Designing a minibinder against a bacterial phage tail protein

Target, a phage tail protein from bacteria (possibly a single domain of it): MKGVTYITRYGDCLDNICWRHYGRSIGMVELVLESNHGLAEKGAIYAQGVAIFLPEVIEKPVSSNVINIWD

Starting minibinder: SNNFKLSKETREAMREIRKMMKEILKEAKKGASKEEIEKGLKEVEKIVENNPMPPGFISEYAIKKYHIKKILKQ

The predicted pose of the binder on its target:
Amino acid sequence: MKGVTYITRYGDCLDNICWRHYGRSIGMVELVLESNHGLAEKGAIYAQGVAIFLPEVIEKPVSSNVINIWD
Amino acid sequence: SNNFKLSKETREAMREIRKMMKEILKEAKKGASKEEIEKGLKEVEKIVENNPMPPGFISEYAIKKYHIKKILKQ
Repeated sequence: MKGVTYITRYGDCLDNICWRHYGRSIGMVELVLESNHGLAEKGAIYAQGVAIFLPEVIEKPVSSNVINIWD
Repeated sequence: SNNFKLSKETREAMREIRKMMKEILKEAKKGASKEEIEKGLKEVEKIVENNPMPPGFISEYAIKKYHIKKILKQ
């Protein structure tokens, strides 16, 4: 599976990591939790040095008549 | 940091989400149907989507959702 590994800093939360990497947090946090066995047990705020795999998200272009304004 | 000021509406939404998620988890542990649990999770999702949330709260919510779904698979 393609993606990158991010090493956390003190006080990182997955919301902000996902926002910075993907441009959104809702939906992406869940994807990352599912892609990193054991990560959910570490809580919402991380110590320094936690390795988090951030999978590549490849989406087909949406048609011009469908715009998702909720993301 | 300047996200420490939360509106009353946001604080109330966060409190309600936490309460609903705790109840959903309890019902999942008691063996409530997958359909019933997923319906409850959808109601919580509506509240989450309709309210701005402070940093870390989306992760807190997603972690609880992950654990509930793990129970449903067992």

Every structure and every effect on binding described here comes from computation, and none has been measured.

The first design makes the edits K65Y/Y66L in the starting binder, and predicted binding is reduced. Both positions lie in helix 3, where K65 forms a salt bridge with target E30 and Y66 rests against target E34 and A40. The variant cannot be placed reliably on the target, so its contacts are unknown. Losing the charge, the aromatic ring or both could be responsible. The starting sequence remains the template, the best design so far, on which the next edits are made.

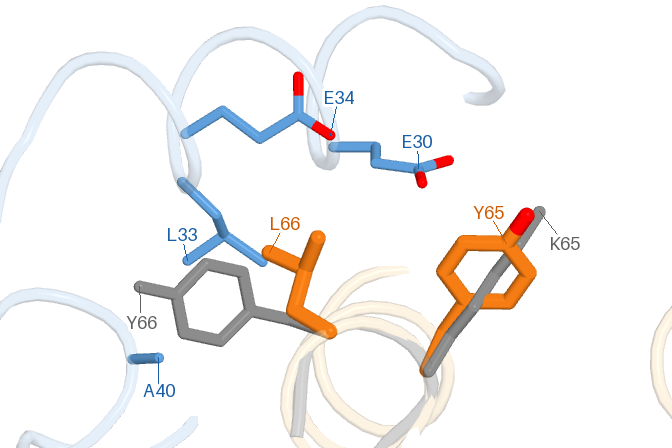
K65Y/Y66L laid onto the template's pose near target E30, L33, E34 and A40, with old side chains in gray, new ones in orange and target residues in blue. The close-ups each come from a single predicted structure, whose polar contacts are dashed; the text follows the consensus of the predictions, so the two can differ.

G56Q/I63Y is expected to hurt binding greatly. In the template, G56 sits in the loop before helix 3 and hydrogen bonds through its backbone to target D15, while I63, in the helix, lies against target L33, A40, G43 and A44. Both edits add bulk where the chains meet, so crowding is plausible, but there is no dependable model of the new complex.

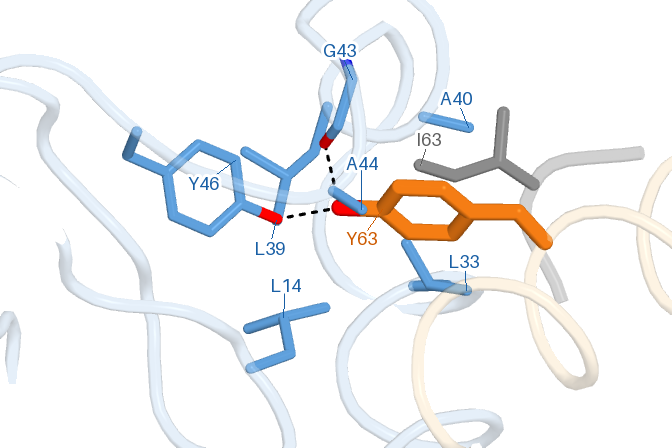
I63Y among target L14, L33, A40, G43, A44 and Y46.

With G56D/A62V/I63K, predicted binding is sharply reduced. Again the bound arrangement is uncertain, so we reason from the old contacts. An aspartate at binder position 56 might repel target D15, valine enlarges a side chain that already touches target V29, and lysine brings a charge to the largely nonpolar patch that held I63. These possible costs cannot be separated.

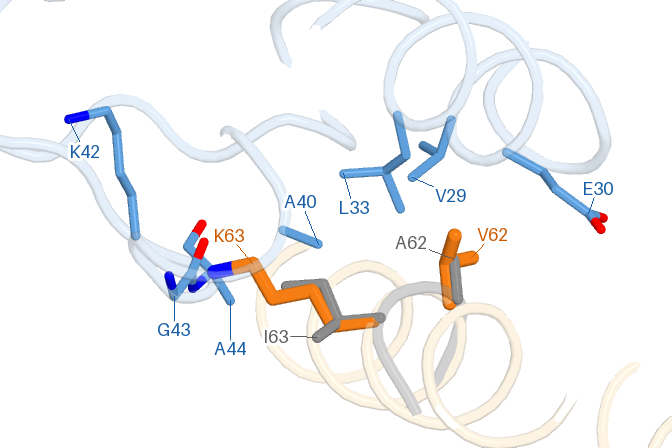
A62V and I63K superimposed on the template's pose, with target V29, E30, L33, A40, G43 and A44.

The single edit E45R, in helix 2, improves predicted binding. Neither the glutamate nor the arginine keeps a steady contact with the target, and the salt bridge from binder K69 to target E30 is lost, so the contacts do not explain the gain. One possibility is that a more positive binder suits a site carrying the acidic target residues D15, E30 and E34. This design becomes the template.

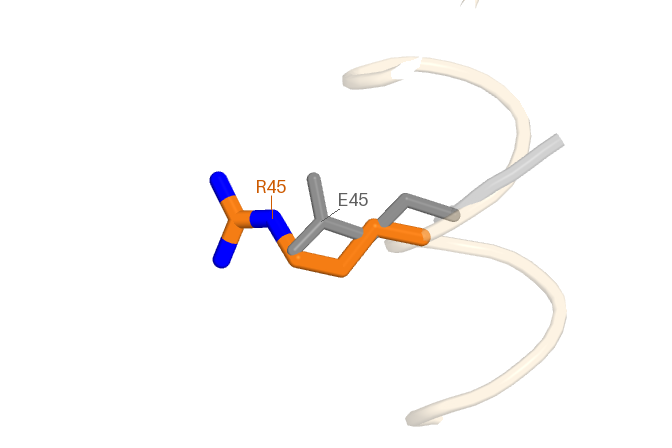
E45R, with no target residue near enough to be drawn.

Next comes A62I, which is expected to hurt binding severely. The alanine's methyl group, on helix 3, sits against target V29, and with isoleucine there the prediction settles on no clear complex. The likely lesson is that an interface alanine can mark a tight fit, with no space for a larger hydrophobic group.

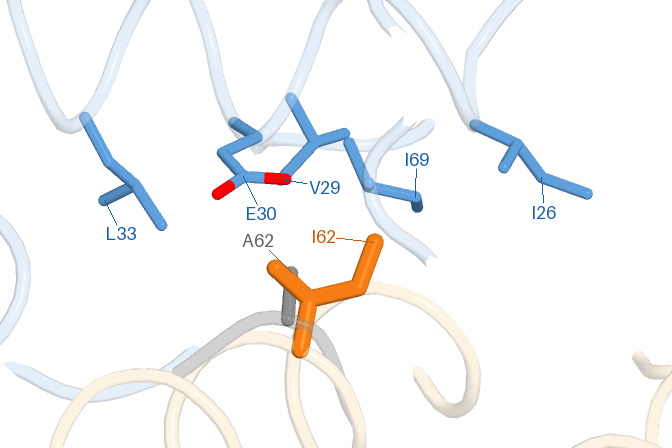
A62I beside target I26, V29, E30 and L33.

P54G/S59N/I63Y leaves predicted binding much reduced. The binder's loop residue P54 only grazes target D15, but S59, early in helix 3, hydrogen bonds to both the side chain and the backbone of that aspartate, and I63 touches target L33 and G43. No trustworthy structure emerges for the variant. A floppier loop, disturbed hydrogen bonds and an oversized ring are all candidate causes.

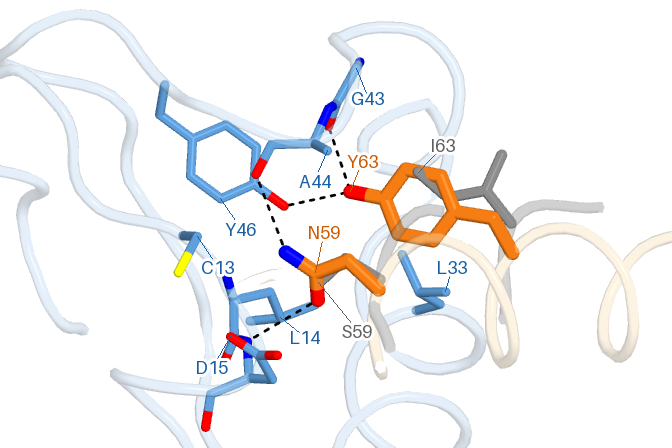
S59N and I63Y with target L14, D15, L33, G43 and A44.

For E60D/A62V, predicted binding is reduced. Binder position 60 only brushes target A44 with either acid. V62 keeps the alanine's contact with target V29 and adds E30 and L33, yet binder I58 loses target S25 and binder K65 no longer lies against E30. The valine may be nudging the helix out of place, although it is not tested alone. Extra contacts at one position need not make a better interface.

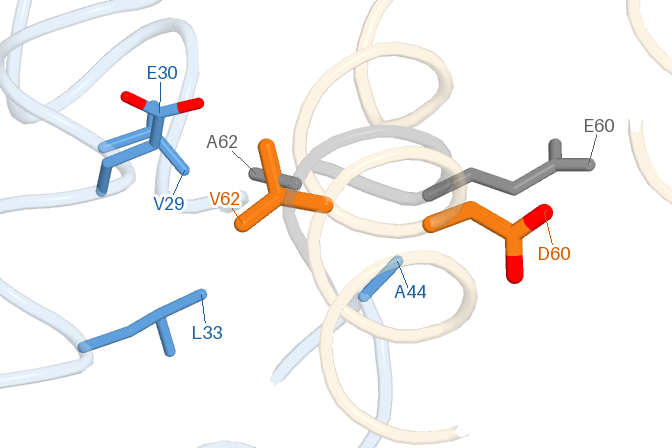
E60D/A62V near target V29, E30, L33 and A44.

S59T/I63N is expected to help binding greatly. Threonine retains a hydroxyl, and T59 still hydrogen bonds to target D15 and touches A44, while now also lying against target L14 and bonding to its backbone. N63 gives up the isoleucine's contact with target L33, rests on A40 and hydrogen bonds to the backbone of G43. Elsewhere, binder R45 reaches target I26 and binder H67 reaches target A40, whereas binder F57 and I58 lose their backbone bonds to D15 and I58 leaves target S25. Compact polar side chains that pair with exposed target backbone seem to suit this surface, though the credit belongs to the two edits jointly. Both join E45R in the template.

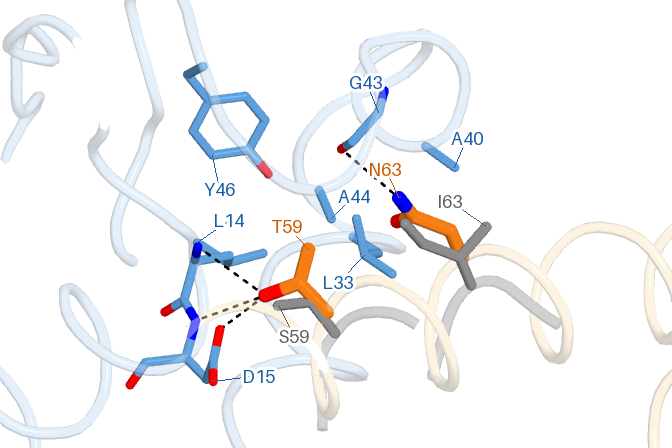
S59T/I63N with target L14, D15, L33, A40, G43 and A44.

After E9A, predicted binding is essentially unchanged. This position in helix 1 has no lasting contact with the target as either residue, which fits the neutral result. The edit is not kept.

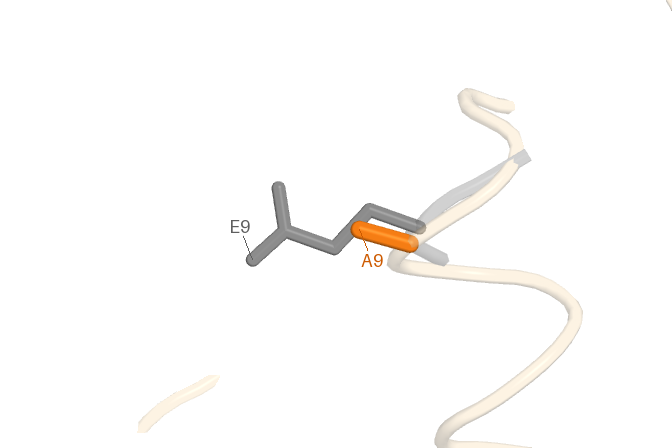
E9A, with no target residue within drawing range.

R11K/V48L/K65R makes little difference to predicted binding. Binder position 11, in helix 1, stays out of the interface. In helix 2, V48 rests on target I26, which the leucine only skims. R65 preserves the lysine's packing and salt bridge with target E30, and binder Y61 gains a hydrogen bond to that glutamate. These conservative edits may each be neutral or may offset one another, and the template stays as it is.

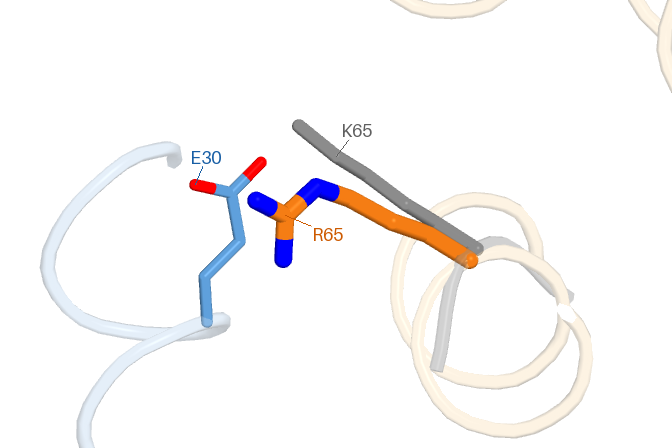
K65R next to target E30.

With Y61W/K65R/K69L, all in helix 3, predicted binding is improved. Y61 touches target I26, and the larger tryptophan spans both I26 and E30. R65 lies against E30 without the lysine's salt bridge, position 69 makes no stable contact before or after, and binder R45 leaves I26. The broader ring is a reasonable explanation, since it can cover the nonpolar parts of both target side chains, but it is not isolated here. All three edits are carried into the template.

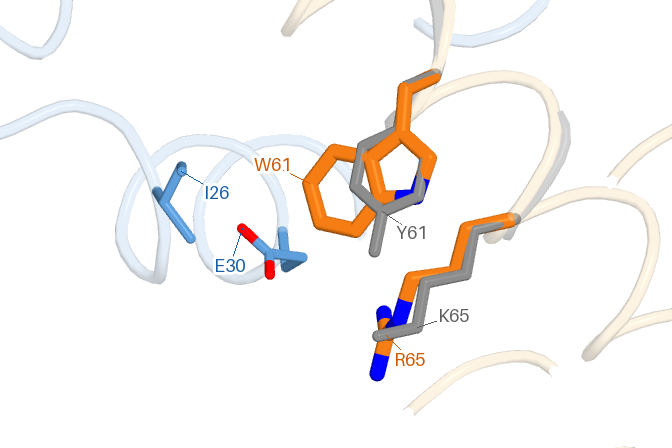
Y61W and K65R beside target I26 and E30.

R65L leaves predicted binding about the same. The arginine lies along target E30, whereas the leucine hardly reaches it. In this template, then, a positive charge at binder position 65 appears dispensable. R65 is retained.

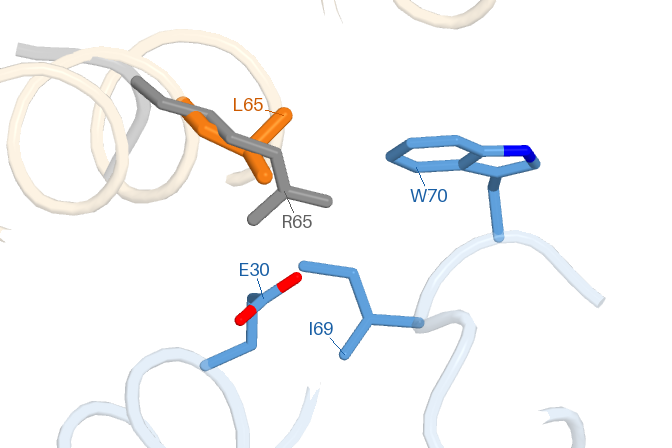
R65L with target E30, I69 and W70.

The loop edit G56N strongly reduces predicted binding. The glycine's backbone hydrogen bond to target D15 disappears, and the asparagine leans on target I45 instead. Binder P55 moves against target D15 and N16, while binder V48 and I58 come away from target I26, and I58 from V29 as well. Glycine allows close approaches and backbone angles that other residues find difficult, so a side chain here probably shifts the loop and disturbs the neighboring hydrophobic contacts.

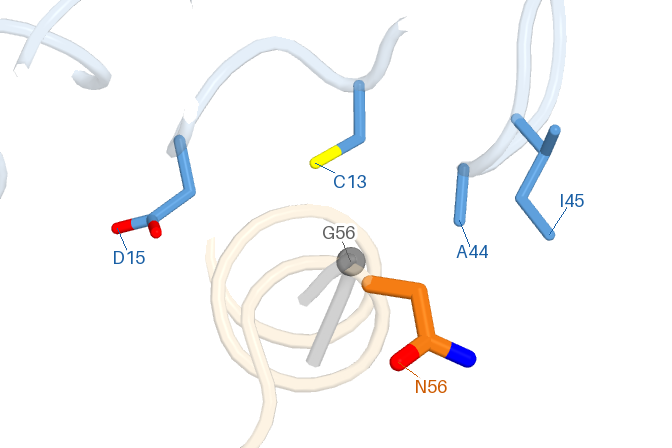
G56N near target C13, D15, A44 and I45.

G56N/I58M is expected to hurt binding badly. In the template, I58 in helix 3 nestles against target D15, I26 and V29, but the variant's position on the target is too uncertain to read. Since G56N alone causes a large drop, we learn only that methionine does not rescue it.

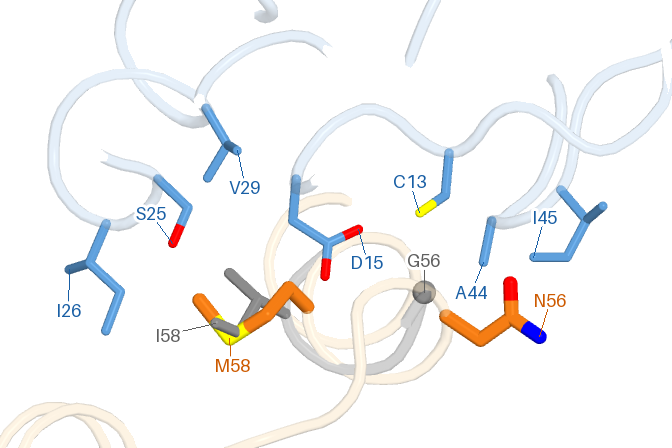
G56N/I58M overlaid on the template's pose, with target D15, S25, I26, V29 and I45.

Under E49F/T59H/H67Y, predicted binding is greatly reduced. The template's E49, in helix 2, touches target I26, its H67 touches target A40 and E41, and its T59 bonds to target L14 and D15. The new complex cannot be modelled with confidence. A histidine ring seems unlikely to fit where the threonine sits, though either of the other rings could contribute.

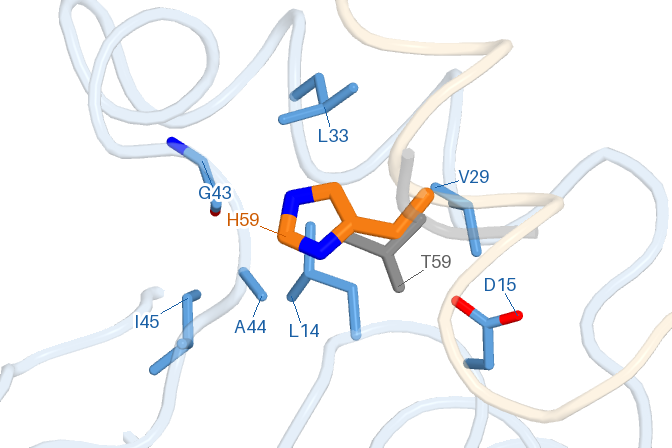
T59H among target L14, D15, V29, L33 and A44.

T59S/W61Y/N63I restores three starting residues, and predicted binding is reduced by a wide margin. Older contacts return, including the backbone bonds from binder F57 and I58 to target D15 and the contact of I63 with target L33. However, the bonds to the target backbone at L14 and G43 vanish, and Y61 only grazes E30. Binder H67 also leaves target A40, and binder R45 loses a salt bridge that it makes with target E30 in the template. The recovered contacts apparently do not make up for those surrendered.

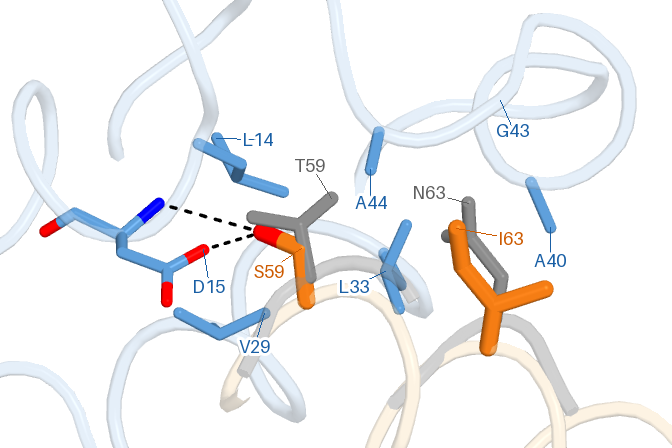
T59S and N63I with target L14, D15, L33, A40, G43 and A44.

The pair R45E/A62F is expected to hurt binding a great deal. Reversing the charge at binder position 45 removes its salt bridge with target E30. F62 spreads over target I26, V29 and E30, while binder V48 loses I26 and binder I58 loses both I26 and V29, as though the ring were displacing them. A new bond from binder N63 to the backbone of target A40 and a salt bridge from binder R65 to E30 do not compensate. Earlier single edits at both positions suggest that each change could carry a cost.

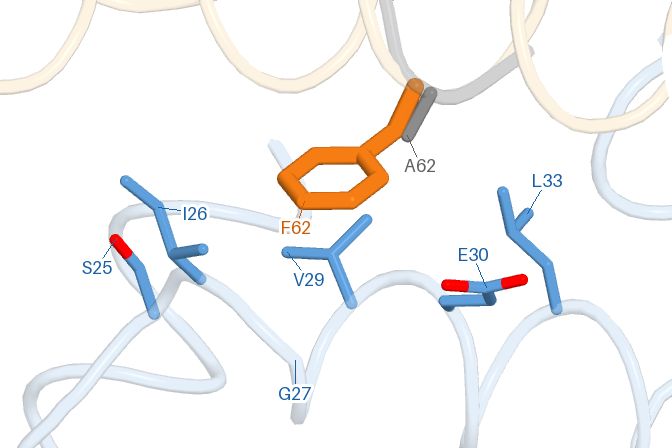
A62F beside target S25, I26, G27, V29, E30 and L33.

L25Y/T59S/N63I reduces predicted binding. Binder position 25, in helix 1, has no persistent target contact either way. S59 and I63 again lack the bonds to the target backbone at L14 and G43, and binder I58 regains target S25 and its backbone bond to D15 while losing V29. This supports the value of T59 and N63 as a pair. The drop is smaller than with T59S/W61Y/N63I, which hints that W61 contributes too, provided L25Y is neutral.

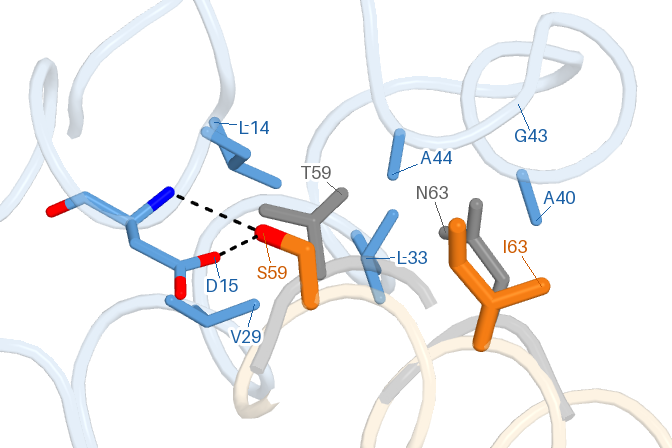
T59S and N63I near target L14, D15, V29, A40 and G43.

The best design overall carries E45R/S59T/Y61W/I63N/K65R/K69L. Its predicted binding is greatly improved over the start, and its interface is modelled with confidence.

Final minibinder: SNNFKLSKETREAMREIRKMMKEILKEAKKGASKEEIEKGLKEVRKIVENNPMPPGFITEWANKRYHILKILKQ

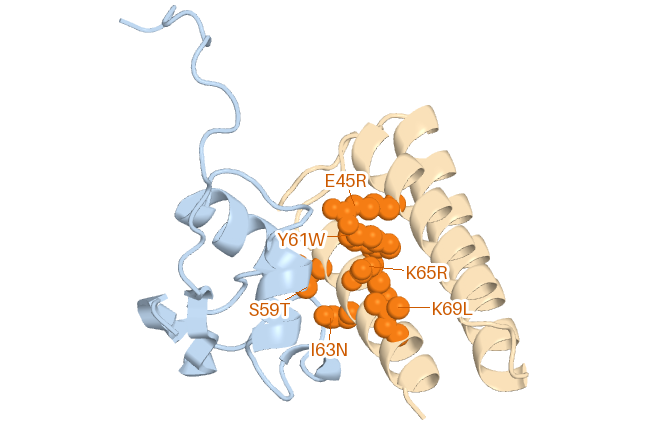
The whole final complex, with the target in pale blue, the binder in pale orange and side chains that differ from the start as orange spheres.

Against this target, the predictions favor an interface carried by helix 3 and the loop before it, with small residues where the chains come closest. The binder does best with glycine at 56, bonding through its backbone to target D15, and alanine at 62, against target V29. The largest predicted gain comes from threonine at 59 together with asparagine at 63, compact polar side chains that hydrogen bond to the target backbone at L14, D15 and G43.

Around this center, the favored design covers target I26 with binder V48, E49, I58 and a broad aromatic ring at 61. It has arginine in preference to glutamate at 45, near target E30. Binder Y66 and H67 extend the interface over target L33, E34, A40 and E41, although neither is tested alone. Binder position 65 accepts leucine in place of arginine, and position 9 accepts alanine.

The predictions argue against adding a side chain at binder position 56, enlarging the alanine at 62, or returning 59 and 63 to serine and isoleucine. Asparagine or histidine at 59 and tyrosine or lysine at 63 also look unwise, with the caveat that they appear only alongside other edits. On this surface, a close fit and well-placed hydrogen bonds are expected to do more for binding than extra bulk at the center.